Reading a minibinder interface on the mercuric transport protein MerP, one substitution at a time

The target was the periplasmic component of the mercuric transport protein from Pseudomonadota, a small protein that carries mercuric ions with a pair of cysteines. The site posed a mixed chemical problem. One target helix offered small and nonpolar residues (Ile41, Ala42, Ala46) beside three arginines (Arg44, Arg48, Arg49), while nearby loops exposed backbone polar groups around Lys33 to Ala37 and Val86 to Phe88. A binder had to cover the greasy strip, answer the positive charge and satisfy the loops together. All structures and binding effects described here are computed estimates, and only experiments could confirm them.

Target sequence: MKIKWAAMVLLFFGSVTSYAAEADQTVVFDVQKMTCATCPIAVRTAIRRVDGVKSVRVSFEDKSAVVTFDPSTTSTAVIAKASTDVGFPATARVSE

The starting binder was a 63-residue minibinder that met this site with two helices. It served as the first reference, and each trial was compared with the best design so far.

Starting binder sequence: PSIKEMLQDQIIRRAREYQYLQEQLDKNPPDSEAARRIRAMMRTIAAQVYALDELLAEVEAQQ

Trial 1 made two substitutions in helix 1, Q8R/I12N. Engineered into the reference, the pair was predicted to loosen binding greatly. Gln8 had rested against the target's Thr45 and Arg49, and Ile12 had covered Thr45, Ala46 and Val86. The variant gave no trustworthy arrangement at either position. A likely reason is that Arg8 brought positive charge towards Arg49 while Asn12 put a polar group on a nonpolar patch. The reference stayed unchanged.

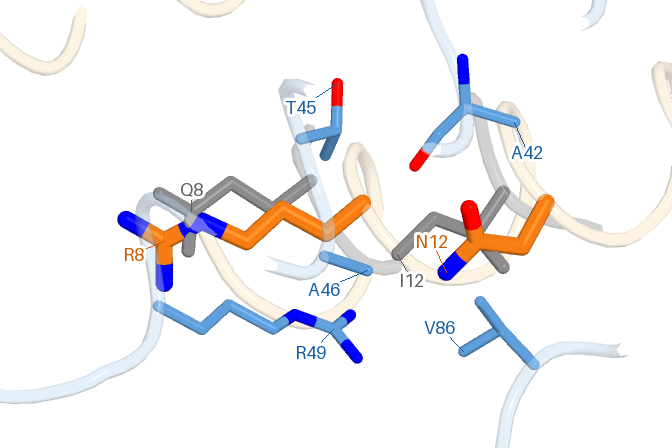
Close-up of Q8R/I12N, with the old side chains in gray, the new ones in orange and the target's Ala42, Thr45, Ala46, Arg49 and Val86 in blue. Throughout, dashed lines are the polar contacts of just the one model drawn; the description keeps to bonds found in a majority of the models.

Trial 2 changed the middle of helix 1 with A15E/Y18S. Think of this pair as a large predicted downgrade to binding. Ala15 had sat against the target's Thr38, and Tyr18 had covered Cys36 and Thr38. Neither new residue could be placed reliably. Serine is much smaller than tyrosine and has no aromatic ring, so lost coverage probably contributed, but the trial could not separate the two substitutions. The reference was kept.

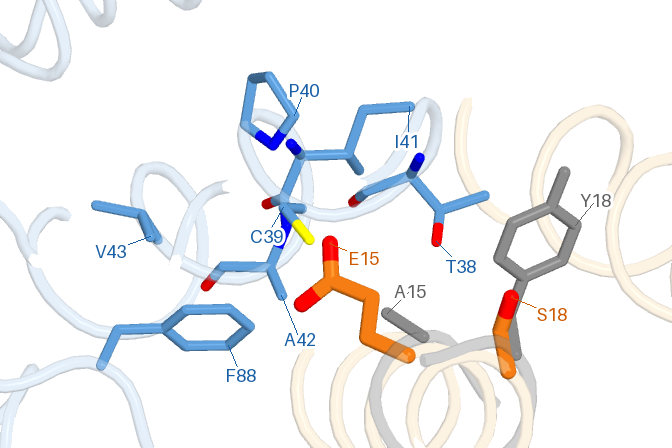
Close-up of A15E/Y18S, laid onto the earlier design's pose, with the target's Thr38, Cys39, Pro40, Ile41, Ala42, Val43 and Phe88.

Trial 3 altered one residue on each helix, R16F/D53H. A note on this pair: it was predicted to weaken affinity for the target strongly. Arg16 had hydrogen-bonded to the backbone of Val86, and Phe16 kept only the contact with that residue. On helix 2, Asp53 had formed a salt bridge with the target's Arg44; His53 still touched Arg44 and Ile41, but without the salt bridge. Tyr50 gained a hydrogen bond to the backbone of Ala37, which evidently did not compensate. Losing two polar interactions plausibly explained the result. The reference did not change.

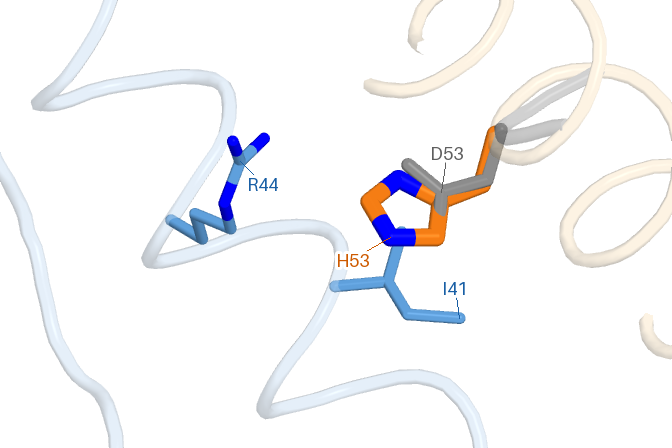
Close-up of D53H, with the target's Ile41 and Arg44.

Trial 4 returned to helix 1 with a single substitution, I12L. Versus the reference, it was predicted to bind better. Ile12 had met Thr45, Ala46 and Val86; Leu12 kept those and added the target's Ala42 and Arg49. Some neighbouring contacts disappeared, including Gln19's hydrogen bond to the backbone of Lys33, and Lys4 came near the like-charged Arg48. Broader nonpolar coverage probably outweighed those costs. I12L was carried forward in the new reference.

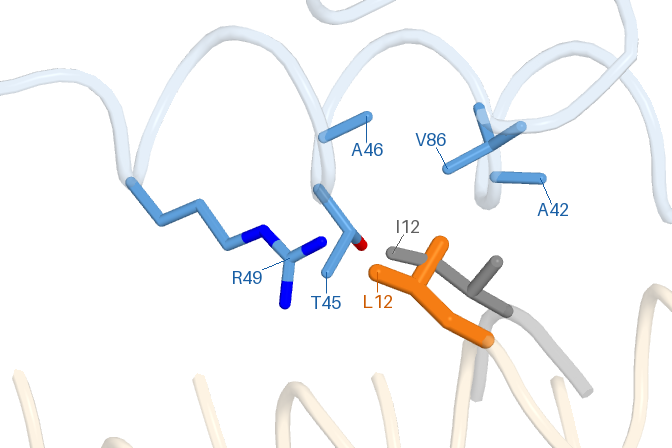
Close-up of I12L, with the target's Ala42, Thr45, Ala46, Arg49 and Val86.

Trial 5 combined L12Q on helix 1 with D53K on helix 2. Regarding the target, this variant was predicted to be a far worse binder than the reference. Leu12 had covered the nonpolar patch, and Asp53 had paired with Arg44. With Gln12 and Lys53, no dependable placement emerged. Lysine beside the target's arginine would be expected to repel it, and glutamine is a poorer match for nonpolar surroundings. The reference remained as it was.

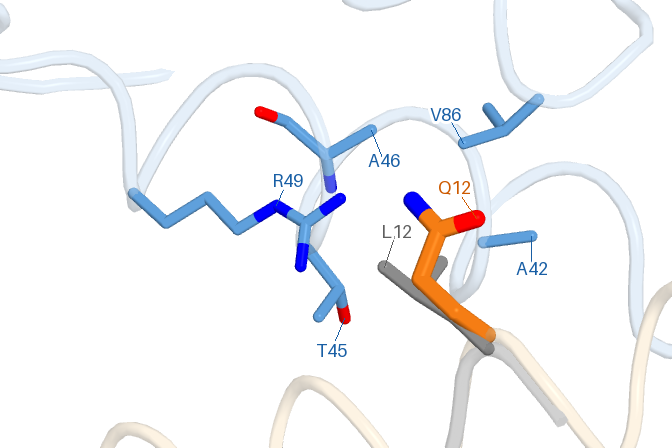
Close-up of L12Q, laid onto the earlier design's pose, with the target's Ala42, Thr45, Ala46, Arg49 and Val86.

Trial 6 enlarged two alanines, one on each helix, with A15Y/A46Q. Engineered into the reference, the pair was predicted to loosen binding. Both alanines had made only marginal contact. Tyr15 now reached the target's Cys36, Cys39, Ala42 and Phe88, and Gln46 rested on Thr38. Yet Tyr18 lost Cys36, Gln19 lost Phe88, and Tyr50 lost its hydrogen bond to the backbone of Ala37. The added bulk may have displaced useful neighbours. The reference was retained.

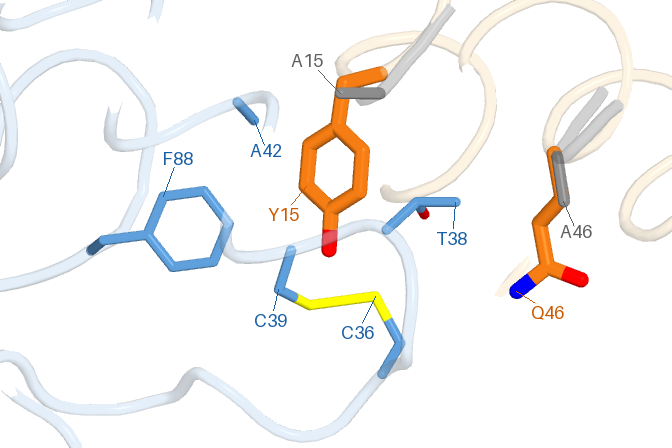
Close-up of A15Y/A46Q, with the target's Cys36, Thr38, Cys39, Ala42 and Phe88.

Trial 7 tested helix 2 alone with D53I. Think of it as a large predicted downgrade to binding. Asp53 had touched the target's Ile41 and held a salt bridge to Arg44. Isoleucine could in principle suit Ile41, but it cannot pair with a positive charge, and the variant had no convincing arrangement. With only one substitution made, the predicted loss belonged to position 53 itself. The reference was not replaced.

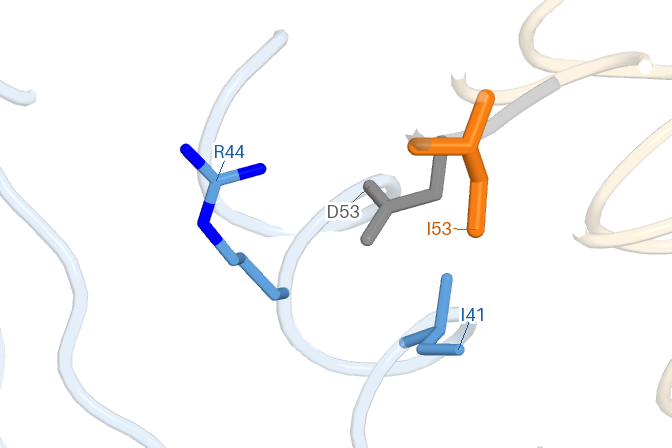
Close-up of D53I, with the target's Ile41 and Arg44.

Trial 8 made two changes in helix 1, I11T/Q19R. A note on this pair: it was predicted to improve affinity for the target. Thr11 kept the contact that Ile11 had made with Thr45. Gln19 had touched only Phe88, whereas Arg19 reached Cys36 and Phe88 and hydrogen-bonded to the backbone of Val86. Elsewhere, Glu60 gained a salt bridge with Arg48. The long, polar arginine plausibly suited the loops, though the two substitutions were not tested apart. Both joined I12L in the new reference.

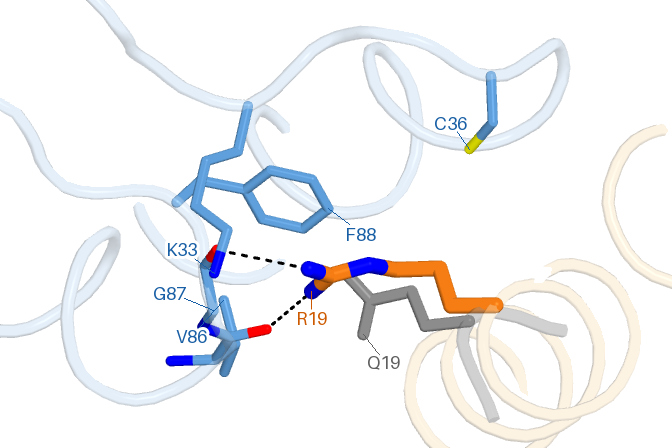
Close-up of Q19R, with the target's Lys33, Cys36, Val86, Gly87 and Phe88.

Trial 9 paired Q8T on helix 1 with D53W on helix 2. Versus the reference, the variant was predicted to bind far worse. Gln8 had lain against Thr45 and Arg49, and Asp53 had again paired with Arg44. Neither replacement settled into a credible position. Tryptophan is bulky and uncharged, so it could not restore the salt bridge; the shorter Thr8 may also have cost contact. The reference stood.

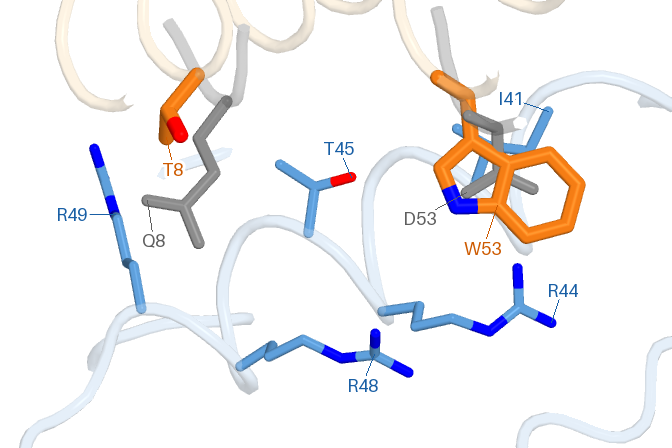
Close-up of Q8T/D53W, with the target's Ile41, Arg44, Thr45, Arg48 and Arg49.

Trial 10 joined L12M on helix 1 with L56E on helix 2. Regarding the target, this variant was predicted to be a worse binder than the reference. Met12 kept Ala42 and Thr45 and gained Val86, but lost Ala46 and Arg49. Glu56 formed a salt bridge with Arg48, where Leu56 had made only slight contact with Thr45, and Asp9 paired with Arg49. Glu60 lost its own link to Arg48. The contacts gave no clear account of the decline. The reference was unchanged.

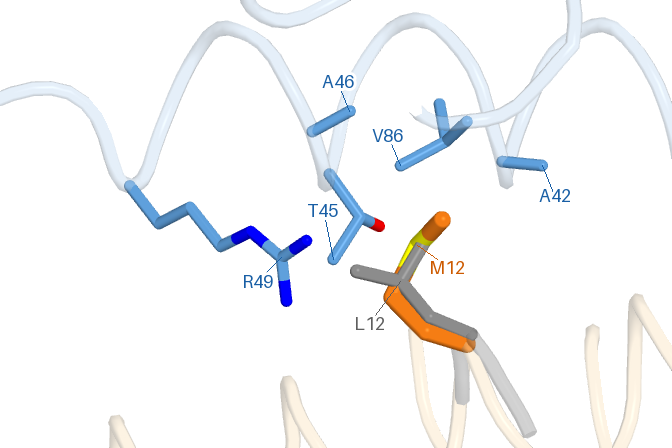
Close-up of L12M, with the target's Ala42, Thr45, Ala46, Arg49 and Val86.

Trial 11 combined L12K on helix 1 with A46S on helix 2. Engineered into the reference, the pair was predicted to loosen binding greatly. Leu12 had covered Ala42, Thr45, Ala46 and Arg49, while Ala46 had made little contact with Thr38. The variant yielded no reliable interface at these positions. Lys12 would have placed a positive charge among nonpolar residues and near Arg49, a probable source of trouble. The reference was kept.

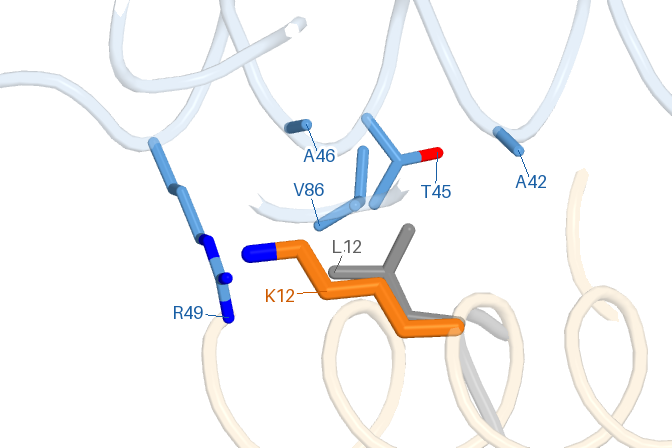
Close-up of L12K, laid onto the earlier design's pose, with the target's Ala42, Thr45, Ala46, Arg49 and Val86.

Trial 12 changed one helix 1 residue, R19W. Think of it as a large predicted downgrade to binding. Arg19 had touched Cys36 and Phe88 and hydrogen-bonded to the backbone of Val86. Trp19 held no lasting contact with the target. Its ring is large and nonpolar, so it probably could not replace arginine's polar role at the loops. The reference stayed in place.

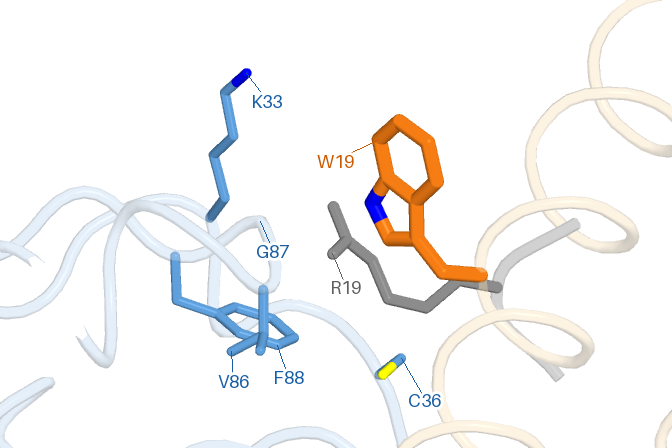
Close-up of R19W, with the target's Lys33, Cys36, Val86, Gly87 and Phe88.

Trial 13 introduced larger side chains on both helices, A15M/V49Y. A note on this pair: it was predicted to weaken affinity for the target strongly. Ala15 had lightly touched Thr38 and Ala42, and Val49 had rested on Thr38 and Ile41. The new side chains had no dependable placement. Crowding is a reasonable inference, since both sites lay close to Thr38, but the separate contributions were unknown. The reference did not change.

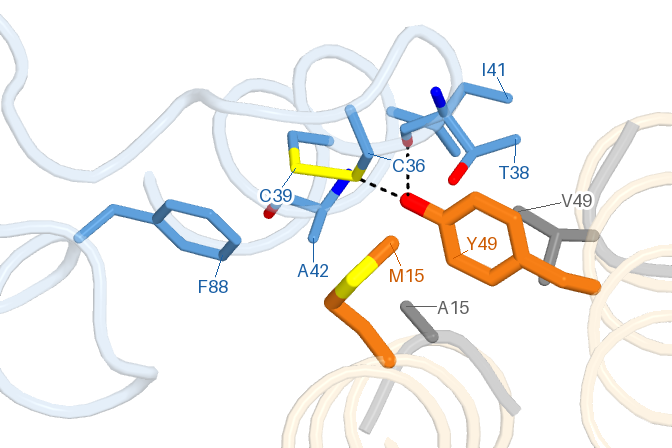
Close-up of A15M/V49Y, with the target's Cys36, Thr38, Cys39, Ile41, Ala42 and Phe88.

Trial 14 placed valine on each helix, T11V/D53V. Versus the reference, this variant was predicted to bind far worse. Val11 kept Thr11's contact with Thr45. Val53, however, made only faint contact with Ile41 and Arg44, and the salt bridge was gone. Leu12 also lost Ala46 and Arg49, while Gln22 gained a hydrogen bond to the backbone of Thr35. The missing negative charge at position 53 was the likelier cause, though not an isolated one. The reference was retained.

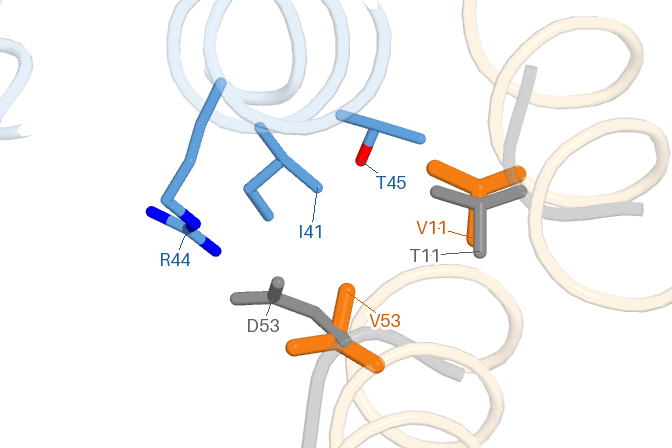
Close-up of T11V/D53V, with the target's Ile41, Arg44 and Thr45.

Trial 15 shortened an acidic side chain on helix 2 with E60D. Regarding the target, the variant was predicted to be about as good a binder as the reference. Glu60 had formed a salt bridge with Arg48; Asp60 kept the charge but hardly reached that arginine. This suggested that the close pairing mattered little to the prediction. The substitution was not carried forward.

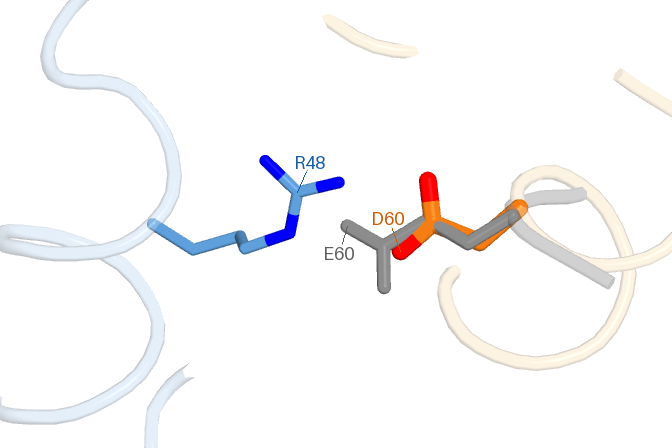
Close-up of E60D, with the target's Arg48.

Trial 16 combined R19Y on helix 1 with Y50Q on helix 2. Engineered into the reference, the pair was predicted to loosen binding greatly. Tyr19 kept Cys36 but lost Phe88 and the hydrogen bond to the backbone of Val86. Gln50 lost Tyr50's hydrogen bond to the backbone of Ala37 and most of its contact with Ile41. New contacts from Tyr18 and Gln22 did not offset this. Weaker loop contacts probably contributed, with the blame unassigned between the two. The reference remained.

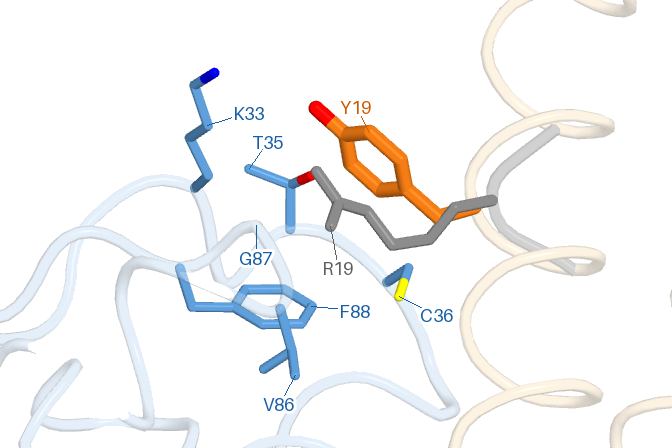
Close-up of R19Y, with the target's Lys33, Thr35, Cys36, Val86, Gly87 and Phe88.

Trial 17 made two helix 1 substitutions, Q8E/L12I. Think of the pair as a predicted upgrade to binding. Glu8 kept Gln8's contacts with Thr45 and Arg49 while adding negative charge. Ile12 gave up Ala42 and Arg49 but regained Val86. Asp9 gained a salt bridge with Arg49, and Ala15 made a backbone hydrogen bond to Thr38. Better charge matching near Arg49 may have helped, but neither substitution was tested alone. Both were carried forward.

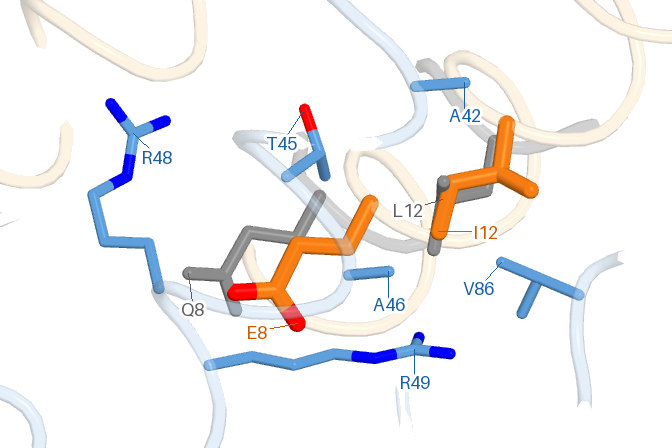
Close-up of Q8E/L12I, with the target's Ala42, Thr45, Ala46, Arg48, Arg49 and Val86.

The variant from trial 17 was the overall best, predicted to bind far better than the starting design. It differed from the start by Q8E, I11T and Q19R, since position 12 had returned to isoleucine.

Final binder sequence: PSIKEMLEDQTIRRAREYRYLQEQLDKNPPDSEAARRIRAMMRTIAAQVYALDELLAEVEAQQ

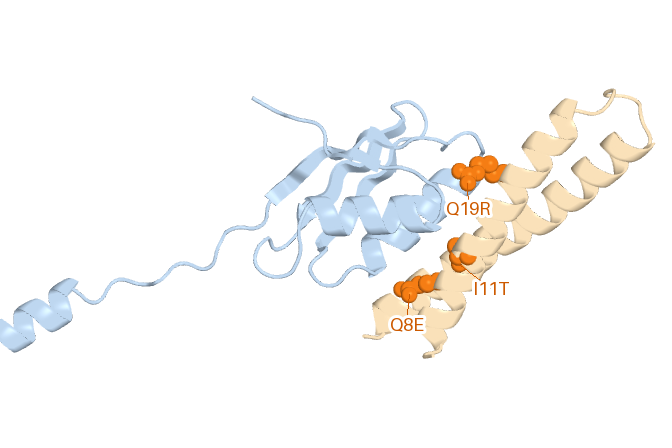
The whole final complex, with the target in pale blue, the binder in pale orange and the side chains that differ from the start as orange spheres.

The predictions favored a binder that divided its work between charge, nonpolar cover and loop contacts. Asp53 was the clearest requirement: all five replacements fared far worse, including isoleucine tested alone, which fits a need for negative charge beside Arg44. Position 12 favored isoleucine or leucine; methionine and the polar or charged choices did worse, although always alongside another substitution. Position 19 favored arginine, which in the final model hydrogen-bonded to the backbones of Lys33 and Gly87; tryptophan alone failed badly in the predictions.

Other lessons are more tentative because edits came together. Glutamate at position 8 looked suitable near Arg49, and small Ala15 looked preferable to anything larger. Keeping Arg16, Tyr18, Val49 and Tyr50 also seemed prudent. Position 60 tolerated either acid. What to avoid, on these predictions, is added positive charge facing the arginines, polar groups over the Ala46 and Val86 patch, and bulk near Thr38. New contacts alone were no guarantee of a better prediction when they cost established ones.